The surface this nanobody covers is a largely nonpolar helix and the loops beside it, on an arthropod protein containing a cytosolic fatty-acid binding domain. All structures and binding outcomes described here come from computation, and none has been measured.

Target sequence: MSFVGKWKLTTQENFDDYMKAIGVGMANRMLAKAATPQVEYTVAGDNWTIVTTGLKDTTAKFKVGVEQDDETTDGRKVKTVYTLESPTKLVQKEKWDGKEATLIREVNGDELKVTITLDAVVCTRNYKRV

Starting nanobody: QVQLQESGGGLVQAGGSLRLSCAASGTTISSYSNGWYRQAPGKERELVASILVDGRLIYADSVKGRFTISRDNAKNTVYLQMNSLKPEDTAVYYCAVFRATSFGLLDEEEYWGQGTQVTVSS

Predicted starting complex, target first:
């Protein structure tokens, strides 16, 4: 599974704009911009676990194709669903308060690109395999 | 009412040192993440250093090895020791006290001081 393993954030674009759009305060936004979190994916069939280590350690567990209630790292209570569109492309939809964000995770060799779209905001966070 | 008062700013020659203080009232700063931020004219405010609620220290790359954040819980005060100052360190420095729930959903858990000017001459 191409996603499995550890990844470290290297570059990002428009992350401050995304954090503003979801309501994150300035102190936390500037702190988050300075962070280089690591993520680890583990996969057992349709059951996925994403562990983030950084400013705050979090764990996301989900079953592909199954909508679930969740709480985002920033504290939003959302309904979310993950769809594996190909062995290298995982699409997540999050819904809260009449809003919807789409997170597209794509693996290309040792590179992982996460694209987050919310309304007109498009944020990119790029990771390298470690 | 939470109030944060910065002090210790001023004019200093390049290579010199300053110690900033942020005295807090109306809250217990050890229950929150604390930080120093700075804003130069015409630039966006940026992180300088932070003490997270779990005790971890975060520094901006531009100040690592030169600046030290610390806290005196008995005095409810956060400090920033600034050594080897450079002209590019010139800015208004702000103290912040904030809830460390990763990003936070609302600004209601972020408190800011009024700022203290630091000017580094060449």
């Amino acid at each position: 599974m191409s996603f499995v393993g550890k990844w470290k954030l290297t570059t990002q674009e428009n992350f401050d704009d995304y954090m503003k759009a979801i309501g994150v305060g300035m102190a936390n936004r500037m702190l988050a911009k300075a962070a280089t979190p690591q993520v680890e994916y583990t996969v057992a069939g349709d059951n996925w676990t994403i562990v983030t280590t950084g400013l705050k350690d979090t764990t996301a567990k989900f079953k592909v194709g199954v909508e679930q209630d969740d709480e985002t790292t920033d504290g939003r209570k959302v309904k979310t669903v993950y769809t594996l569109e190909s062995p290298t492309k995982l699409v997540q939809k999050e819904k809260w308060d009449g809003k919807e964000a789409t997170l597209i995770r794509e693996v290309n060799g040792d590179e992982l690109k996460v694209t987050i779209t919310l309304d007109a905001v498009v944020c990119t966070r790029n990771y390298k395999r470690v | 009412q939470v109030q944060l008062q910065e002090s210790g700013g001023g004019l200093v020659q390049a290579g010199g040192s300053l110690r900033l203080s942020c005295a807090a009232s109306g809250t217990t700063i050890s229950s929150y993440s604390n930080g120093w931020y700075r804003q130069a004219p015409g630039k966006e405010r940026e992180l300088v250093a932070s003490i997270l609620v779990d005790g971890r220290l975060i520094y901006a790359d531009s100040v690592k090895g030169r600046f030290t954040i610390s806290r005196d819980n008995a005095k409810n005060t956060v400090y920033l020791q600034m050594n080897s100052l450079k002209p590019e360190d010139t800015a208004v420095y702000y103290c912040a006290v904030f809830r460390a729930t990763s990003f936070g959903l609302l600004d209601e858990e972020e408190y800011w001081g009024q700022g203290t000017q630091v000017t580094v001459s060449s």

Residues are numbered sequentially along each chain, not by an antibody scheme. At the start, binder framework residues Y37, R45, L47 and W112 lie along the target helix at M26, A27, M30 and L31. The binder's CDR2 reaches target L55, while CDR3 meets both the helix and the loop around target D74. Mutations are always in the binder, and each variant is built on and compared with the reference, the best design so far.

Problem 1. What do I58F, F98Y and T101F do to affinity for the target?

Solution. They leave predicted affinity about unchanged, so the starting design remains the reference. Binder position 58 still touches target L31 and L55, and Y98 keeps the contacts of F98 with target A27, N28 and L31. F101 adds a backbone hydrogen bond to target N28 and rests against A32, L55 and T73. The contacts do not explain why no gain follows.

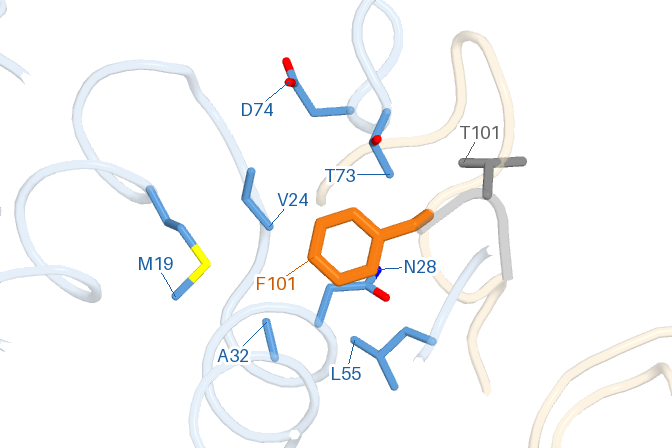
T101F, with the old side chain gray, the new one orange, and target residues including N28, A32, L55 and T73 blue. Dashes in these pictures mark polar contacts in a single prediction; the description keeps to bonds found in a majority of the models.

Problem 2. Should I expect T101R, S102D and L105R to boost binding?

Solution. No, expect little change, and the reference stays. Binder T101 and S102 only graze the target, and their charged replacements find no firm partner. R105 gives up the leucine's packing against target G75 and R76, which suggests that this contact is dispensable.

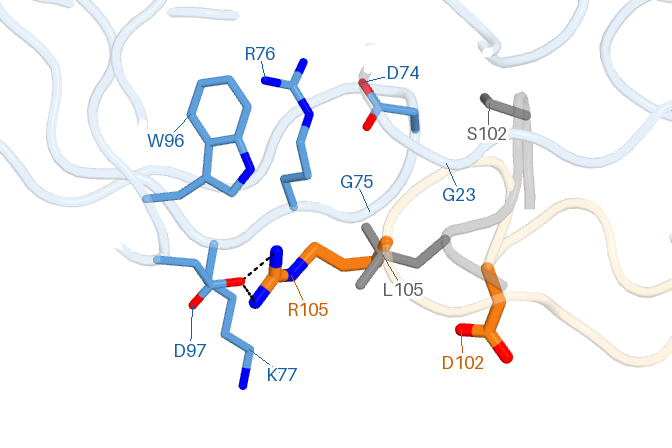
L105R and S102D, with target D74, G75 and R76.

Problem 3. Is the interaction with the target likely to be reinforced by L52I and I58M?

Solution. No, it is likely left as is, and neither mutation is kept. In CDR2, I52 settles against target L31, which the leucine only brushed. M58 retains target L31 and L55 and extends to A34 and A35. Extra nonpolar contact at this edge seems to add little.

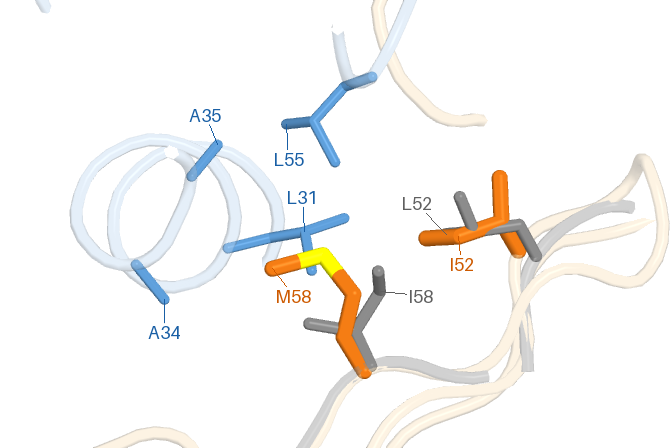
I58M and L52I, with target L31, A34, A35 and L55.

Problem 4. What happens to affinity with I58F and F103N?

Solution. It is predicted to stay about level, so the reference stands. F58 meets target L31 and L55 as the isoleucine did. Binder F103 lies against target M19, V24, A32, T73 and D74, whereas N103 merely skims G75, and binder E110 loses a hydrogen bond to target N28. Despite its broad contact, the ring at 103 appears unnecessary.

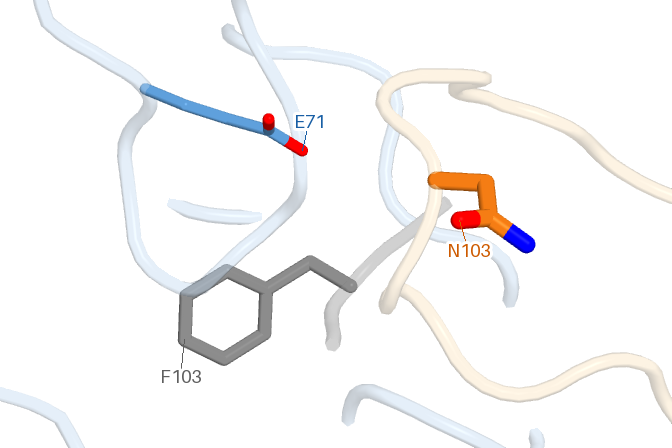
F103N, with the old binder laid onto the new pose and target E71 drawn.

Problem 5. Should I expect stronger binding from I58E and S102N?

Solution. No, expect a decline, and the variant is dropped. N102 gains contact with target K56 and T73, and binder R56 forms a salt bridge with target D57. However, E58 places a carboxylate against target L31 and L55. The cost of taking that charge out of water may outweigh the gains, though neither mutation is tested alone.

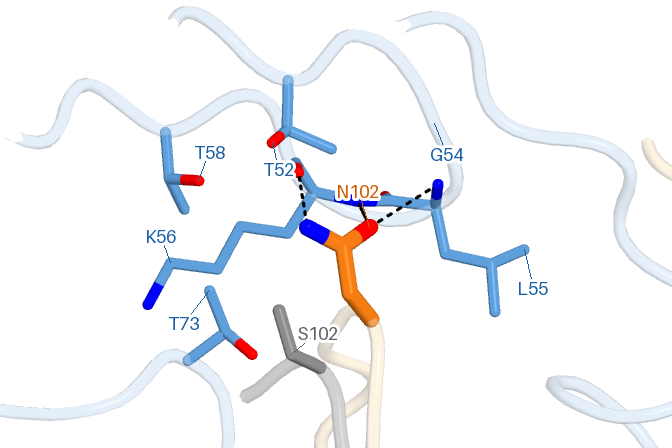
S102N, with target L55, K56 and T73.

Problem 6. Are A100F and F103G likely to reinforce the interaction?

Solution. Yes, it is likely reinforced, and this variant becomes the reference. Binder A100 has no stable contact, but F100 reaches target L31 and L55, two leucines well suited to a nonpolar ring. G103 gives up the old ring's packing, and binder E110 loses its hydrogen bonds to target N28. The new ring plausibly supplies the gain, although glycine's flexibility may also help CDR3 settle.

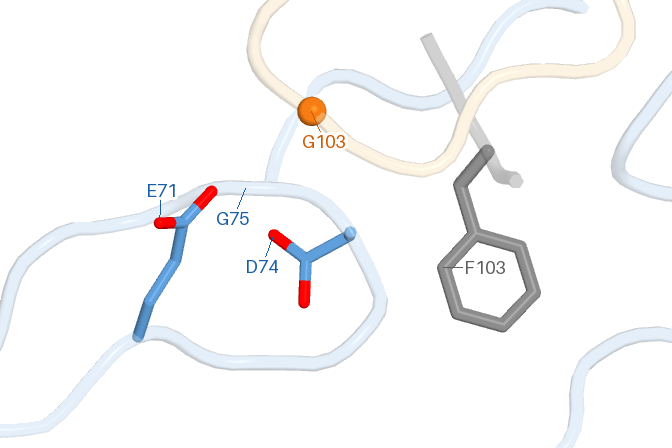
F103G, with the old binder overlaid on the new pose, and target E71, D74 and G75.

Problem 7. What do R56V, F98R and R99T do to affinity?

Solution. They sharply lower predicted affinity and are not kept. V56 loses the arginine's hydrogen bonds to the backbone of target G54 and L55, and T99 loses a backbone bond to target N28. R98 hydrogen-bonds to N28 but leaves target L31, as does binder F100. Uncovering that leucine is one likely cost among several.

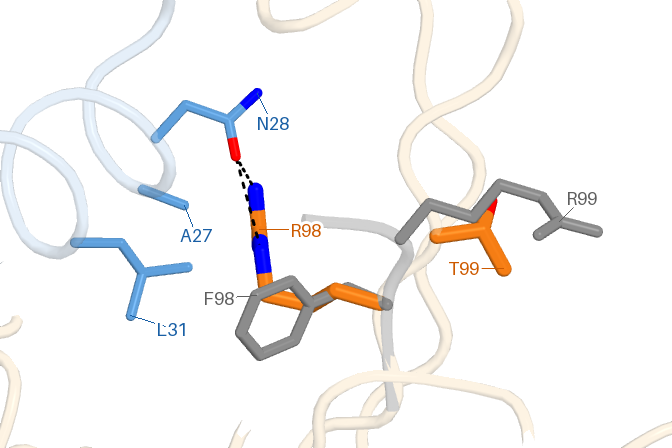
F98R and R99T, with the old binder overlaid on the new pose, and target A27, N28 and L31.

Problem 8. Should I expect S50D and F98Y to boost binding?

Solution. No, expect weaker binding, so the reference holds. D50, like the serine, only brushes target L31, but brings a charge near it. Binder Y98 and L47 both lose contact with L31, and binder Y37 loses its hydrogen bond to the backbone of target A27. Since F98Y is tolerated in variant 1, the aspartate or the changed surroundings of the tyrosine may be responsible.

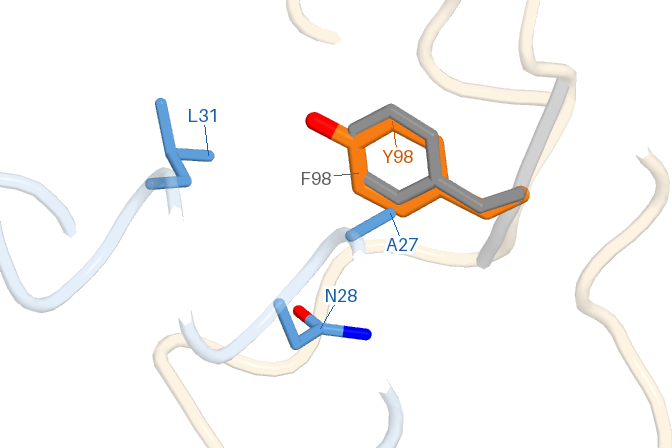
F98Y, with target A27, N28 and L31.

Problem 9. Is the interaction likely to be reinforced by F98N, R99H and F100M?

Solution. No, it is likely to be badly undermined, and the reference is retained. N98 trades the ring's packing on the target helix for a hydrogen bond to N28, while H99 loses its backbone bond to that residue. M100 falls away from target L31 and L55. A polar contact seems a poor substitute for the cover the two rings provide.

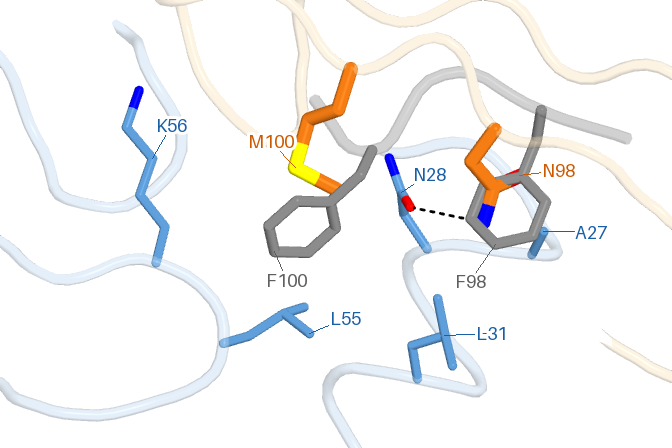
F98N and F100M, with target A27, N28, L31 and L55.

Problem 10. How do F100L and D107G affect affinity?

Solution. Predicted affinity is about the same, and the reference stays. L100 keeps target L55 but not L31, and G107 removes a side chain that only skirted target G23 to G25. Binder T101 and E110 gain hydrogen bonds to target N28, which may offset the leucine's shorter reach.

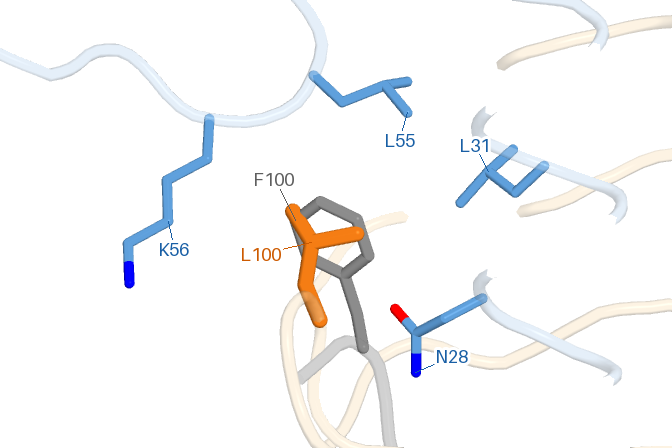
F100L, with target N28, L31, L55 and K56.

Problem 11. Should I expect a boost from S50P and F98Y?

Solution. No, expect a steep decline, and neither is carried forward. P50 contacts target L31, but binder I58 loses that leucine, Y98 loses target N28, and binder Y37 loses its bond to target A27. This variant differs from variant 8 only at position 50, so proline appears more damaging than aspartate, perhaps because it distorts the strand leading into CDR2.

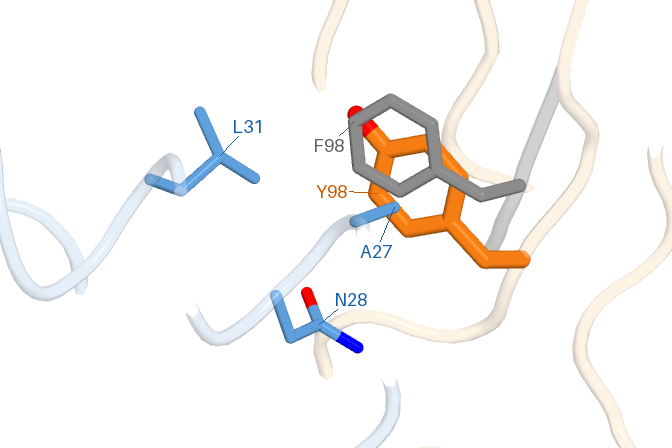
F98Y, shown with A27, N28 and L31 of the target helix.

Problem 12. Are S50H and F98K likely to strengthen the interaction?

Solution. No, they likely weaken it greatly, and the reference stands. H50 meets target L31, but K98 keeps none of the ring's packing and only hydrogen-bonds to target N28. The binder shifts, and its Y37 leaves target A27. A flexible, charged chain probably cannot seat this nonpolar face as a ring does.

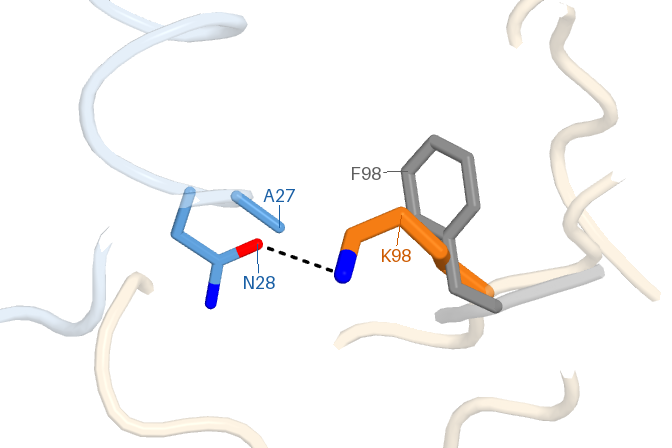
F98K, with the old binder laid onto the new pose, and target A27 and N28.

Problem 13. What do R56P, S102D and E110L do to affinity?

Solution. They greatly lower predicted affinity and are discarded. In the reference, binder R56 bonds to the backbone of target G54 and L55, the backbone of binder S102 bonds to target K56, and binder E110 bonds to the backbone of target M26 and A27. A carboxylate suits the exposed amides at the start of a helix, a role leucine cannot fill. The variant cannot be placed reliably on the target, however, so the cause is uncertain.

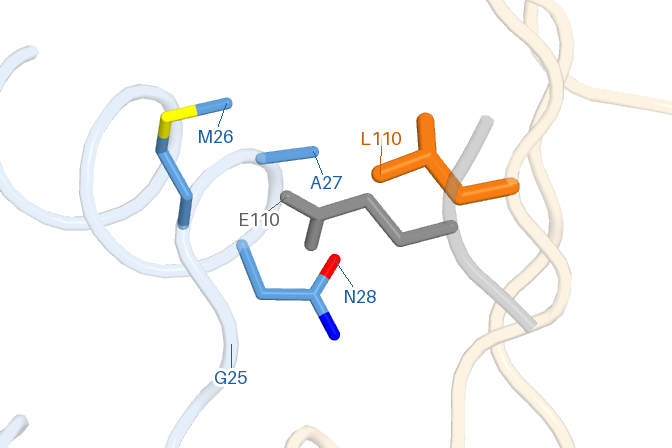
E110L, with target G25, M26, A27 and N28.

Problem 14. Should I expect F98L and S102A to improve binding?

Solution. No, expect a large drop, leaving the reference in place. L98 touches target A27 but no longer N28 or L31, and A102 loses target K56. Binder R99 also loses its backbone bond to target N28. Nonpolar character alone may not be enough at position 98.

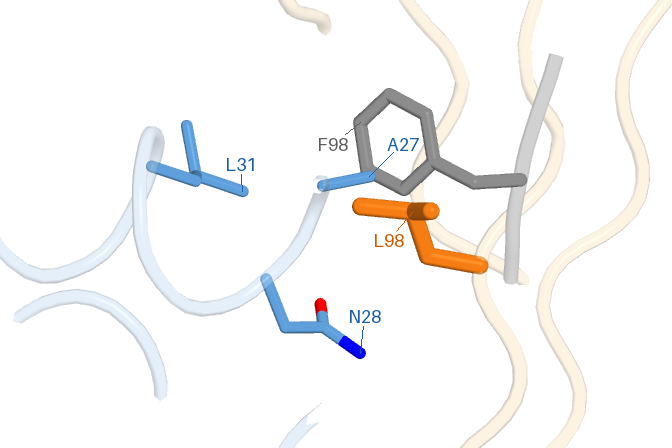
F98L, with target A27, N28 and L31.

Problem 15. Is the interaction likely to be reinforced by F98I and L105I?

Solution. No, it is likely much weakened, and the reference is unchanged. I105 gains contact with target D74, where the leucine had no lasting partner. I98 keeps target A27 and N28 but misses L31, and binder R99 again loses its bond to N28. The branched chain seems to lack the ring's reach and flat face.

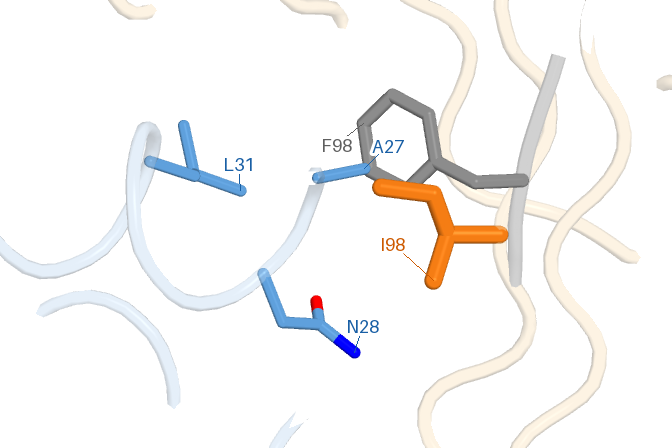
F98I, with target A27, N28 and L31.

Problem 16. What effect do F98T and F100Y have on affinity?

Solution. Predicted affinity falls steeply, so both are dropped. T98 makes only glancing contact with the target helix, and Y100 loses the phenylalanine's close fit against target L31 and L55. Binder L105 gains a backbone bond to target D74, apparently too little to make up for the looser nonpolar core.

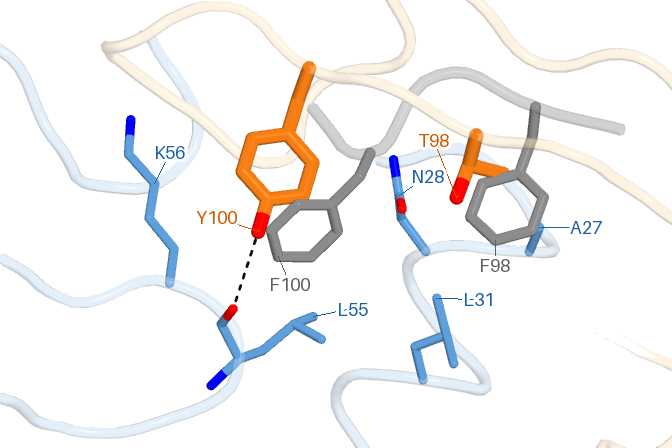
F100Y and F98T, with target A27, N28, L31 and L55.

Problem 17. Should I expect L52R, R56Y and T101F to boost binding?

Solution. Yes, a boost is likely, and this variant becomes the reference. Y56 loses the arginine's bonds to the target backbone, but R52, replacing a leucine that hardly reached the target, takes over the bond to target L55. Where T101 made only light contact, F101 lies against target V24, N28, L55, K56 and D74 and bonds through its backbone to N28. Binder G103 gains a backbone bond to target D74. T101F brings no net gain in variant 1, so any benefit may depend on F100, G103 or the CDR2 mutations.

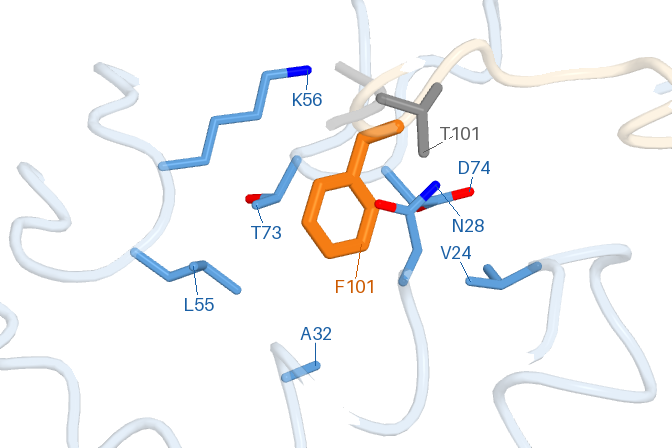
T101F, with target V24, N28, L55, K56 and D74.

Problem 18. Are F100M, G104Q and E110K likely to reinforce the interaction?

Solution. No, it is likely severely undermined, and the reference stays. M100 keeps the ring's contacts with target L31, L55 and K56, and position 104 remains peripheral. K110 loses the glutamate's bonds to the backbone of target M26 and A27 and brings a positive charge toward the positive end of the helix. That reversal is the likeliest cause, though it is not isolated.

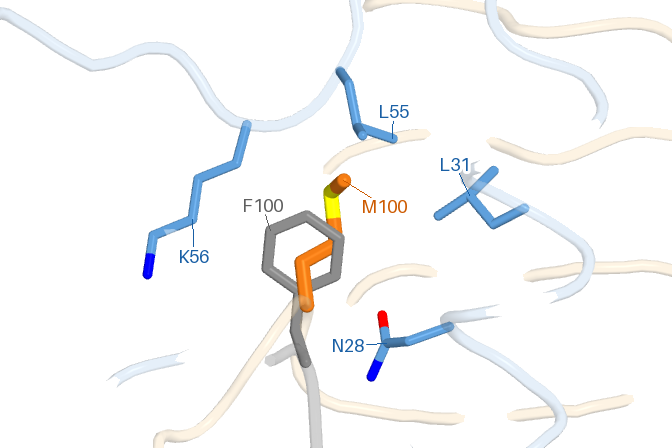
F100M, with target N28, L31, L55 and K56.

The best design is variant 17, which carries L52R, R56Y, A100F, T101F and F103G. It is predicted to bind far better than the start, with a confidently modelled interface.

Final sequence: QVQLQESGGGLVQAGGSLRLSCAASGTTISSYSNGWYRQAPGKERELVASIRVDGYLIYADSVKGRFTISRDNAKNTVYLQMNSLKPEDTAVYYCAVFRFFSGGLLDEEEYWGQGTQVTVSS

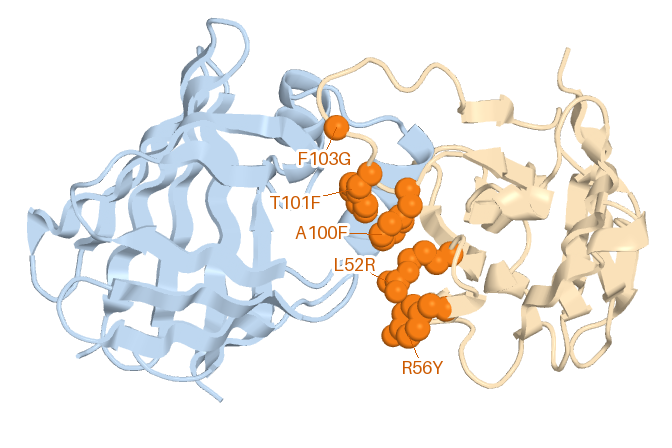
The final complex, with the target pale blue, the binder pale orange, and side chains that differ from the start as orange spheres.

The predictions favor a binder that covers target A27, N28, L31 and L55 with aromatic rings from CDR3. Keep phenylalanine at binder position 98: every variant with a nonaromatic residue there fares far worse, always alongside other mutations, and tyrosine is tolerated in only one setting. Position 100 favors a large nonpolar side chain, with leucine a possible substitute for phenylalanine, and F101 with G103 suits the neighboring target loops.

Around this core, the predictions favor hydrogen bonds to the target backbone, from binder E110 and Y37 at the start of the helix and from a CDR2 arginine at target L55, along with binder backbone bonds to target N28. They argue against acidic side chains near target L31, proline at binder position 50, and leucine or lysine at 110. Added contact at the rim is not expected to repay a loss of cover on the helix.